Engineer: Which surface of the target, the UPF0386 protein GCM10011316_33720 from Stappiaceae, does this nanobody cover?

The target sequence is MRKAAVNRLFARIRTVFPMDISKAEQRVLHLLAQGGRIRVEKDDRGQIERIETITRDGWYWSGCDLPLFKKLKRRRFISSRNSGPYLITPLGLRRVRSQLDNR

The starting binder is EVQLAESGGGLVEPGGSLRLSCAASGRGFSRYTMGWGRQAPGKQRELVATIDPDGPTMYVDSVKGRFTISRDNAKNTVYLQMNSLKPEDTAVYYCNASLIDPGGNSYESWGQGTQVTVSS

Predicted starting complex, target first:
């Protein structure tokens, strides 16, 4: 897909004031809200060792590292069903929408 | 505005490697999202890799794991390391610079291209 569309997607992510989510968290959640997903790879003990963040259009994005992913999971902003990819939750959606609306 | 000049294209055998460079001139290189697009004969130009000013990268599925984009803001240069090249990677490769300002205006530049041919 064309790069110009990808650039326009990320240009809309803004944080105006100190919030309960960081700019990095907001960028990930916004990508997921647009239809993206996070796939995980687990080690021999079943622990998540590597992740891949994929846009709606199938692009691989490097802006979510493993510590950030774990933080979003702990905060219940993302979840997985049936060992599938991680998607944004209703709680995550409300947090992203609340941040944008409170400007 | 930025002006872009690509180099490093050539003929290489399948499985080989090439490194493309793009020298940018003009103001504000460090604020641009840089990228590489390619156009194969009879096909539309497609972006394959980008790198944001603050470091995050994007790749299409067909090059992920084989291509690595990087930038050097001190040298106003962006690179594309292409490994494990396949015949389907044959194309003219173009450097791309794009910026969307806070007011929503879009600025985009392309270079003139460098040919990459993967053939035995």
């Amino acid at each position: 897909m064309r790069k110009a569309a990808v650039n326009r997607l990320f240009a809309r992510i803004r944080t105006v004031f100190p919030m309960d989510i960081s700019k990095a968290e907001q960028r990930v959640l916004h990508l997921l809200a647009q239809g993206g997903r996070i796939r995980v790879e687990k080690d021999d003990r079943g622990q998540i060792e590597r992740i891949e963040t994929i846009t709606r259009d199938g692009w691989y994005w490097s802006g979510c590292d493993l510590p950030l992913f774990k933080k979003l999971k702990r905060r219940r902003f993302i979840s997985s069903r049936n060992s599938g990819p991680y998607l944004i939750t209703p709680l995550g959606l409300r947090r992203v929408r609340s941040q944008l609306d409170n400007r | 505005e930025v002006q872009l000049a690509e180099s490093g294209g050539g003929l290489v055998e399948p499985g080989g490697s090439l490194r493309l460079s793009c020298a940018a001139s003009g103001r504000g290189f460090s604020r641009y999202t840089m990228g590489w697009g390619r156009q194969a004969p009879g096909k539309q130009r497609e972006l394959v890799a980008t790198i944001d000013p603050d470091g995050p990268t994007m790749y299409v599925d067909s090059v992920k794991g084989r291509f690595t984009i990087s930038r050097d803001n001190a040298k106003n240069t962006v690179y594309l390391q292409m490994n494990s090249l396949k015949p389907e990677d044959t194309a003219v490769y173009y450097c791309n610079a794009s910026l969307i300002d806070p007011g929503g205006n879009s600025y985009e530049s392309w270079g003139q291209g460098t040919q990459v041919t993967v053939s035995s």

Analyst: Mainly a strand and loop running from target W59 to G63, plus nearby R27 and residues near the N-terminus. Binder T57 and Y59, in CDR2, form backbone hydrogen bonds with target S62 and Y60, while binder D52 and D54 form salt bridges with R27. The framework and CDR3 add further contacts. Numbering is sequential along each chain, not by an antibody scheme. Structures and outcomes alike are computed rather than measured, with each swap judged by how a structure predictor scores the interface.

Engineer: The first trial is T33D, in CDR1, where the threonine only grazes target K3 and N7. What happens?

Analyst: Predicted affinity is essentially unchanged. The aspartate finds no lasting partner, and binder S98 loses its hydrogen bond to target N7, suggesting that neither position contributes much. The starting design remains the parent sequence, the best so far, on which the next trial builds.

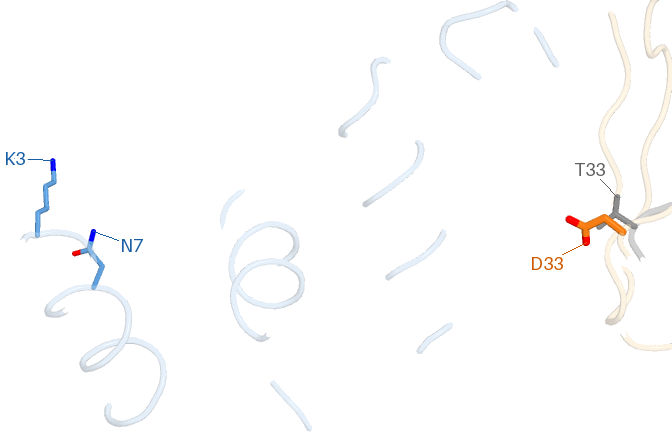
T33D is shown with the old side chain in gray, the new one in orange, and target K3 and N7 in blue. Only one of the repeated predictions is pictured each time, with dashes for its possible hydrogen bonds; the text follows the consensus of the predictions, so the two can differ.

Engineer: What about M58F with S98L? The methionine lies against target V6, F10, T55, W59 and W61, and the CDR3 serine hydrogen-bonds to N7.

Analyst: The modelled interface deteriorates sharply, and the binder can no longer be placed reliably. A rigid ring may not fit where flexible methionine does, but the two swaps cannot be separated here.

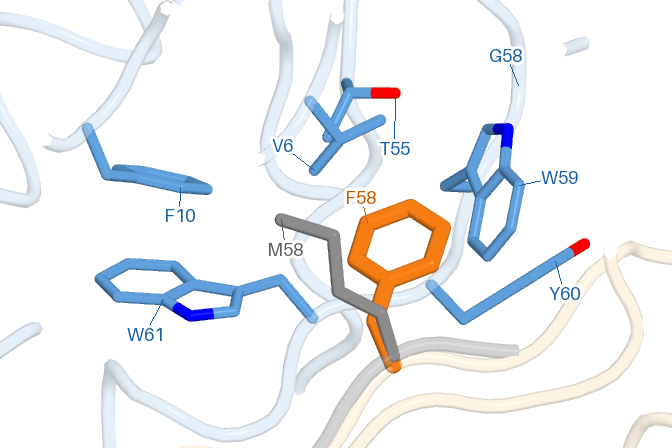
M58F is overlaid on the earlier pose, with target V6, F10, T55, W59 and W61.

Engineer: Binder Y59 pairs its backbone with target Y60. How does Y59F fare?

Analyst: It is about level by the score, so tyrosine stays. The backbone bond survives, although the pose shifts and binder L47, M58 and S98 lose touch with target K3, V6 and N7, respectively. The hydroxyl appears dispensable.

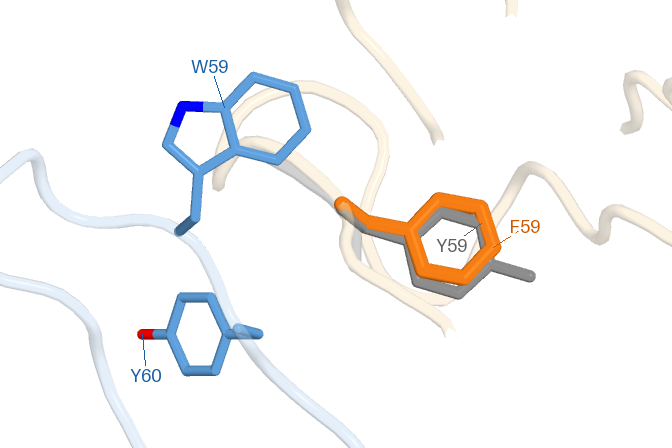
Y59F appears beside target W59 and Y60, with the old binder overlaid on the new pose.

Engineer: And D54L with P56F? In CDR2, the aspartate pairs with target R27, and the proline rests on target W61 and G63.

Analyst: Together they are predicted to weaken binding greatly, and no dependable pose emerges. Leucine removes a charge partner for the arginine, while phenylalanine replaces a compact residue that restrains the loop. Either could be responsible.

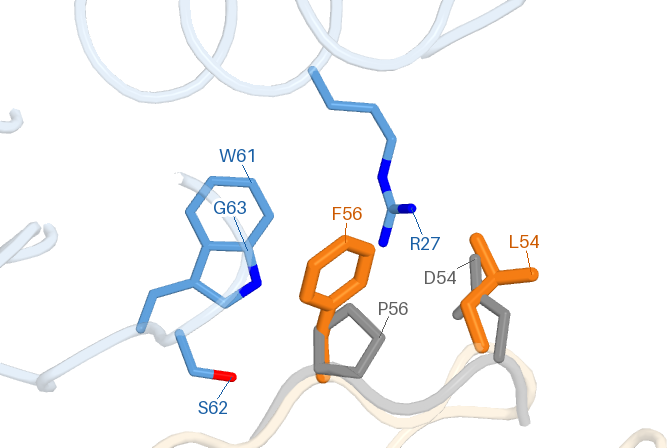
D54L and P56F are overlaid on the earlier pose, near target R27, W61, S62 and G63.

Engineer: What comes of M58Y with S98R, replacing the methionine on the target's hydrophobic patch and the serine bonded to target N7?

Analyst: That variant is far inferior by the score, with no trustworthy placement. A ring at binder position 58 may again cause crowding, though a long, charged arginine could also interfere.

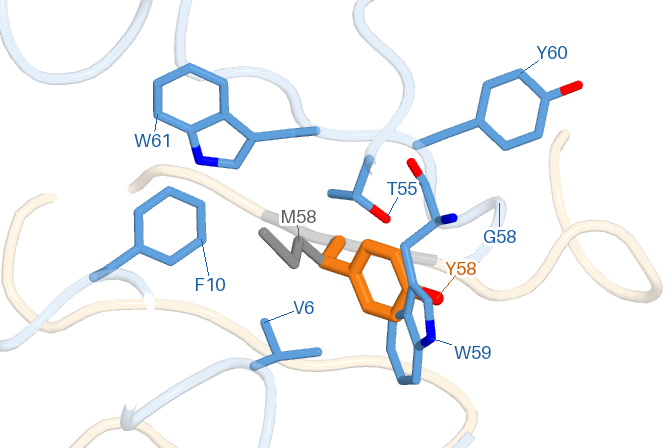
M58Y is overlaid on the earlier pose, among target V6, F10, T55, W59 and W61.

Engineer: How about M58A alone, at that same methionine touching target V6, F10, T55, W59 and W61?

Analyst: The modelled interface improves, and M58A enters the parent sequence. Alanine touches only target W59 and W61, and binder I100 loses contact with target R8. A small side chain may let CDR2 settle more comfortably against the target strand, outweighing the lost packing.

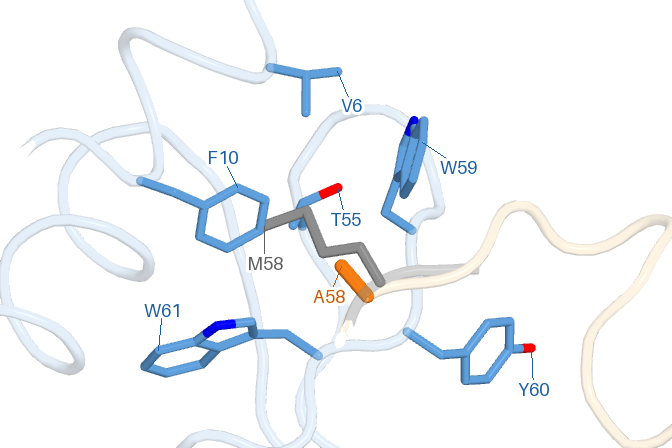
M58A is shown with target V6, F10, T55, W59, Y60 and W61.

Engineer: Next is D52E with I100P. The aspartate forms a salt bridge with target R27, while the CDR3 isoleucine now has no consistent contact. What follows?

Analyst: Predicted affinity increases, and both swaps are carried forward. Binder E52 keeps the salt bridge and adds a hydrogen bond to target W61, while P100 makes no stable contact. Glutamate's longer reach is a plausible cause, but proline might help by stiffening CDR3, so neither gets sole credit.

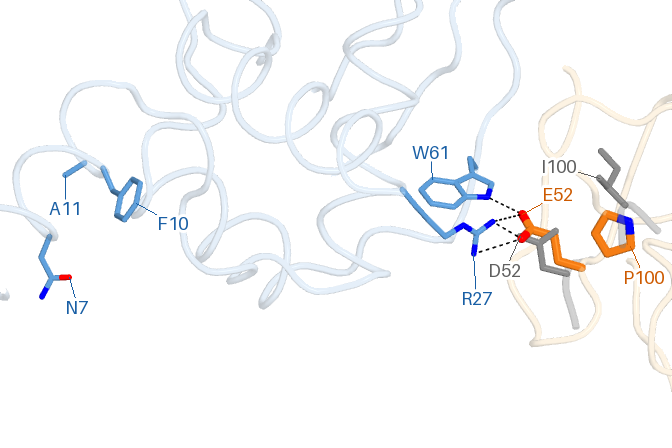
D52E and I100P are shown with target N7, F10, A11, R27 and W61.

Engineer: Binder T57 hydrogen-bonds to target S62 through both backbone and side chain. What does T57M do?

Analyst: The modelled interface holds steady, and the parent sequence keeps threonine. Methionine preserves the backbone bonds and leans on S62 in place of the hydroxyl's bond, which suggests that the backbone matters most here.

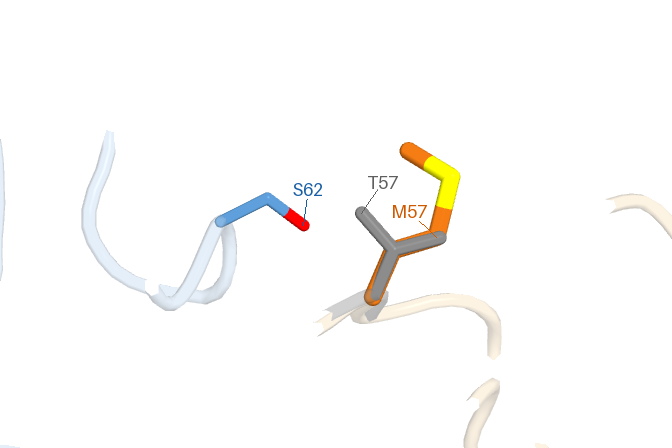
T57M is shown next to target S62.

Engineer: And Y59I, at the tyrosine whose backbone bonds to target Y60?

Analyst: Predicted affinity stays about the same, so the swap is not kept. Isoleucine maintains that bond, although binder A58 loses contact with target W61. The backbone pairing apparently needs no aromatic ring.

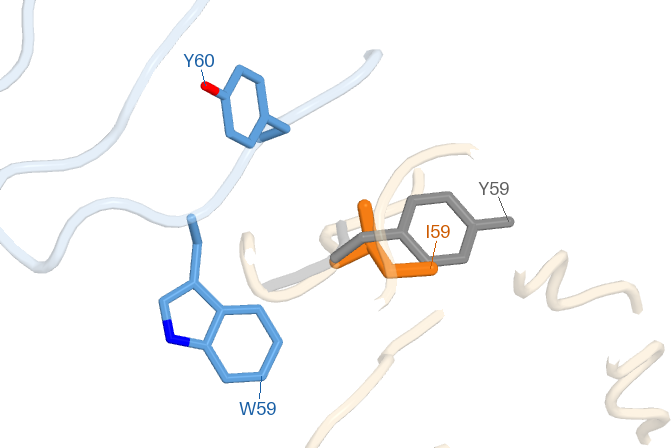
Y59I is shown beside target W59 and Y60.

Engineer: What if A58Y comes with Y59N? The alanine sits against target W59 and W61, and the tyrosine pairs with the backbone of target Y60.

Analyst: Predicted affinity decreases steeply, and the binder's position becomes uncertain. Bulk at position 58 is again a suspect, although this trial cannot exclude an effect of the asparagine.

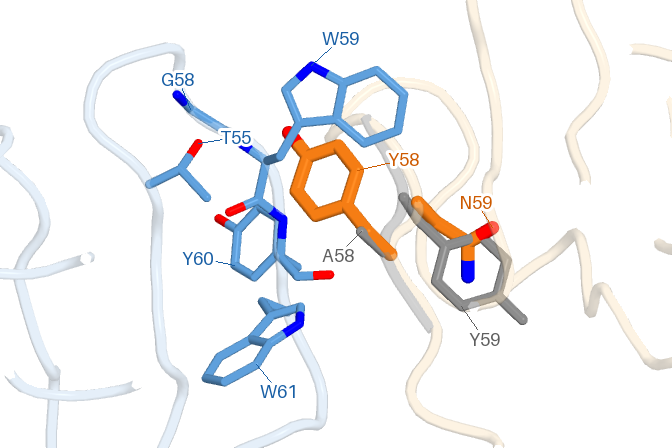
A58Y and Y59N are overlaid on the earlier pose, with target T55, G58, W59, Y60 and W61.

Engineer: How does T57S compare, given the threonine's hydrogen bonds to target S62?

Analyst: It is neither superior nor inferior by the score, and threonine stays. Serine reproduces the backbone and side-chain bonds, so threonine's methyl group seems to add little.

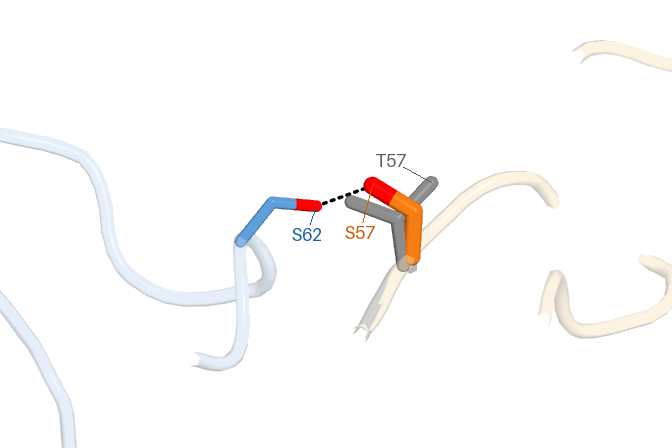
T57S appears with target S62, with the old binder overlaid on the new pose.

Engineer: What does A58Y do by itself, replacing the alanine against target W59 and W61?

Analyst: It is predicted to weaken binding severely, leaving no reliable pose. Tyrosine here is therefore enough to do the damage. Since every variant with a ring at this position fares similarly, the likely explanation is a tight space that suits alanine, tolerates methionine and excludes rigid bulk.

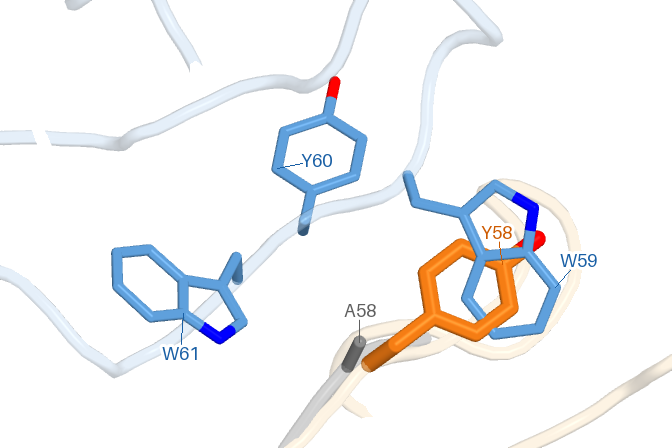
A58Y is overlaid on the earlier pose, beside target W59, Y60 and W61.

Engineer: What about Y59L, again at the backbone link to target Y60?

Analyst: There is no appreciable change by the score, and the parent sequence stands. Like isoleucine, leucine keeps the backbone bond while binder A58 loses contact with target W61. These aliphatic side chains seem to offer no more than tyrosine does.

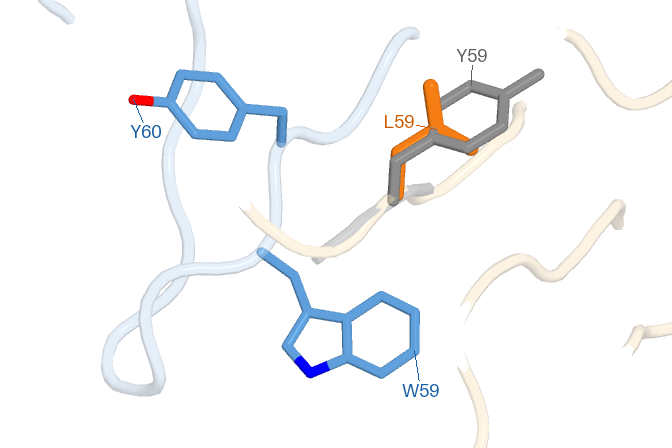
Y59L is shown with target W59 and Y60.

Engineer: Binder E52 has a salt bridge to target R27 and a hydrogen bond to target W61. What happens with E52Q?

Analyst: Predicted binding is much the same, and glutamate is retained. Glutamine hydrogen-bonds to both R27 and W61. Reach and polarity may matter more than charge here, at least with binder D54 still available to the arginine.

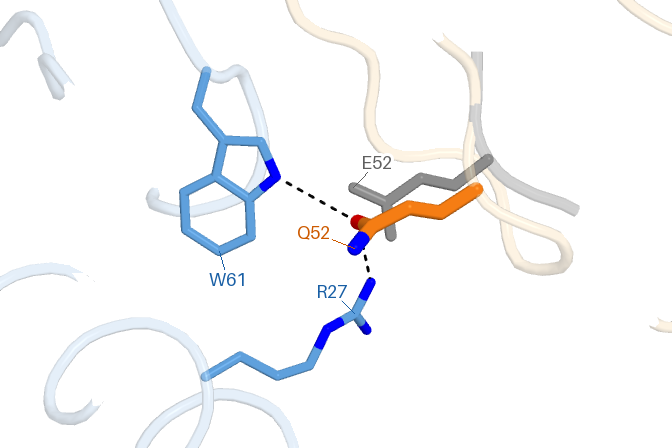
E52Q is shown with target R27 and W61.

Engineer: And Y59W, where the tyrosine's contact is its backbone bond to target Y60?

Analyst: This variant is superior by the score and becomes the parent sequence. Tryptophan keeps the bond and also lies against target Y60, W61 and S62. Its broad ring system probably reaches surface that the smaller side chains miss. In the framework, binder D61 gains a hydrogen bond to target Y60, while binder K64 comes near target R39, a potentially unfavorable meeting of positive charges.

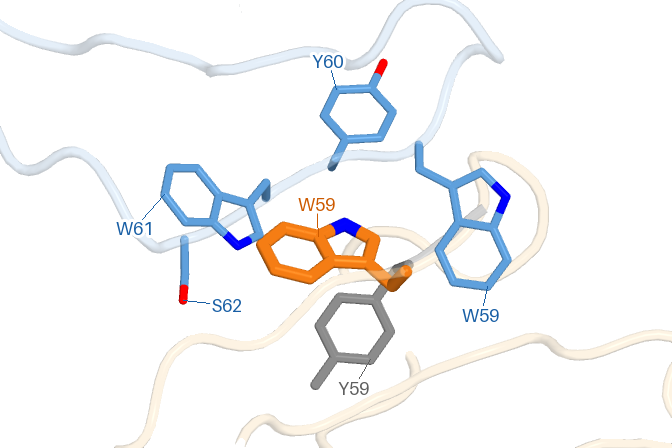
Y59W is shown with target W59, Y60, W61 and S62.

Engineer: What does W59F do? That binder tryptophan has the backbone bond and touches target Y60, W61 and S62.

Analyst: The modelled interface deteriorates, so tryptophan stays. Phenylalanine retains the backbone bond but loses the packing, supporting the idea that tryptophan's larger surface, more than aromatic character alone, provides the benefit.

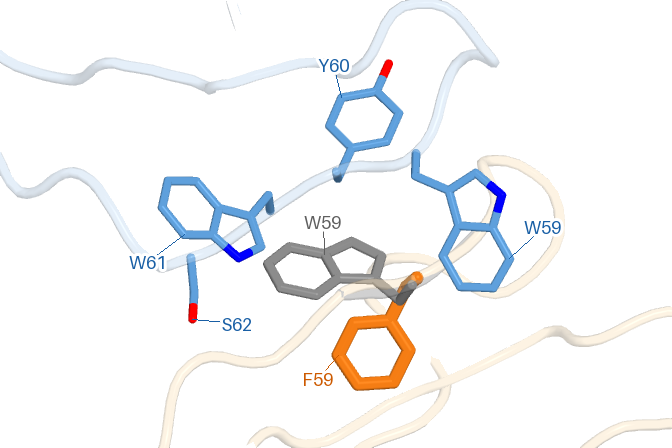
Binder W59F is shown with target W59, Y60, W61 and S62.

Engineer: Which design comes out best overall?

Analyst: The one carrying D52E, M58A, Y59W and I100P. It is far superior to the start by the score, and its interface is predicted with confidence.

Its sequence is EVQLAESGGGLVEPGGSLRLSCAASGRGFSRYTMGWGRQAPGKQRELVATIEPDGPTAWVDSVKGRFTISRDNAKNTVYLQMNSLKPEDTAVYYCNASLPDPGGNSYESWGQGTQVTVSS

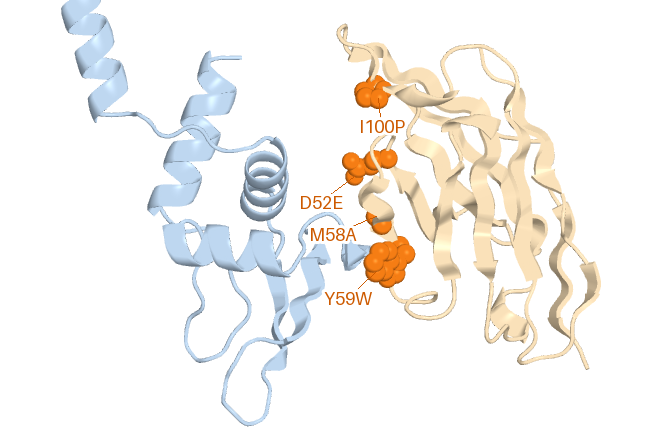
The whole final complex shows the target in pale blue and the binder in pale orange, with side chains that differ from the start as orange spheres.

Engineer: So what does this target want from a binder?

Analyst: The predictions favor a CDR2 that pairs its backbone with target S62 and Y60 through binder positions 57 and 59. Position 57 accepts threonine, serine or methionine. Position 59 tolerates several hydrophobic side chains, but tryptophan does best, apparently through added packing. Between them, position 58 favors a small alanine against target W59 and W61.

Near target R27, the favored arrangement is a long polar side chain at binder position 52, glutamate or glutamine, alongside acidic D54, with compact P56 resting on target W61 and G63. The framework completes the modelled site, though no swap probes it: binder L47 and V60 touch target W59, binder D61 and K64 touch target Y60, and K64 also pairs with target E52.

The predictions argue against replacing binder D54 and P56 together with larger hydrophobic residues, against shrinking the binder's tryptophan at 59 to phenylalanine and, most consistently, against an aromatic ring at position 58.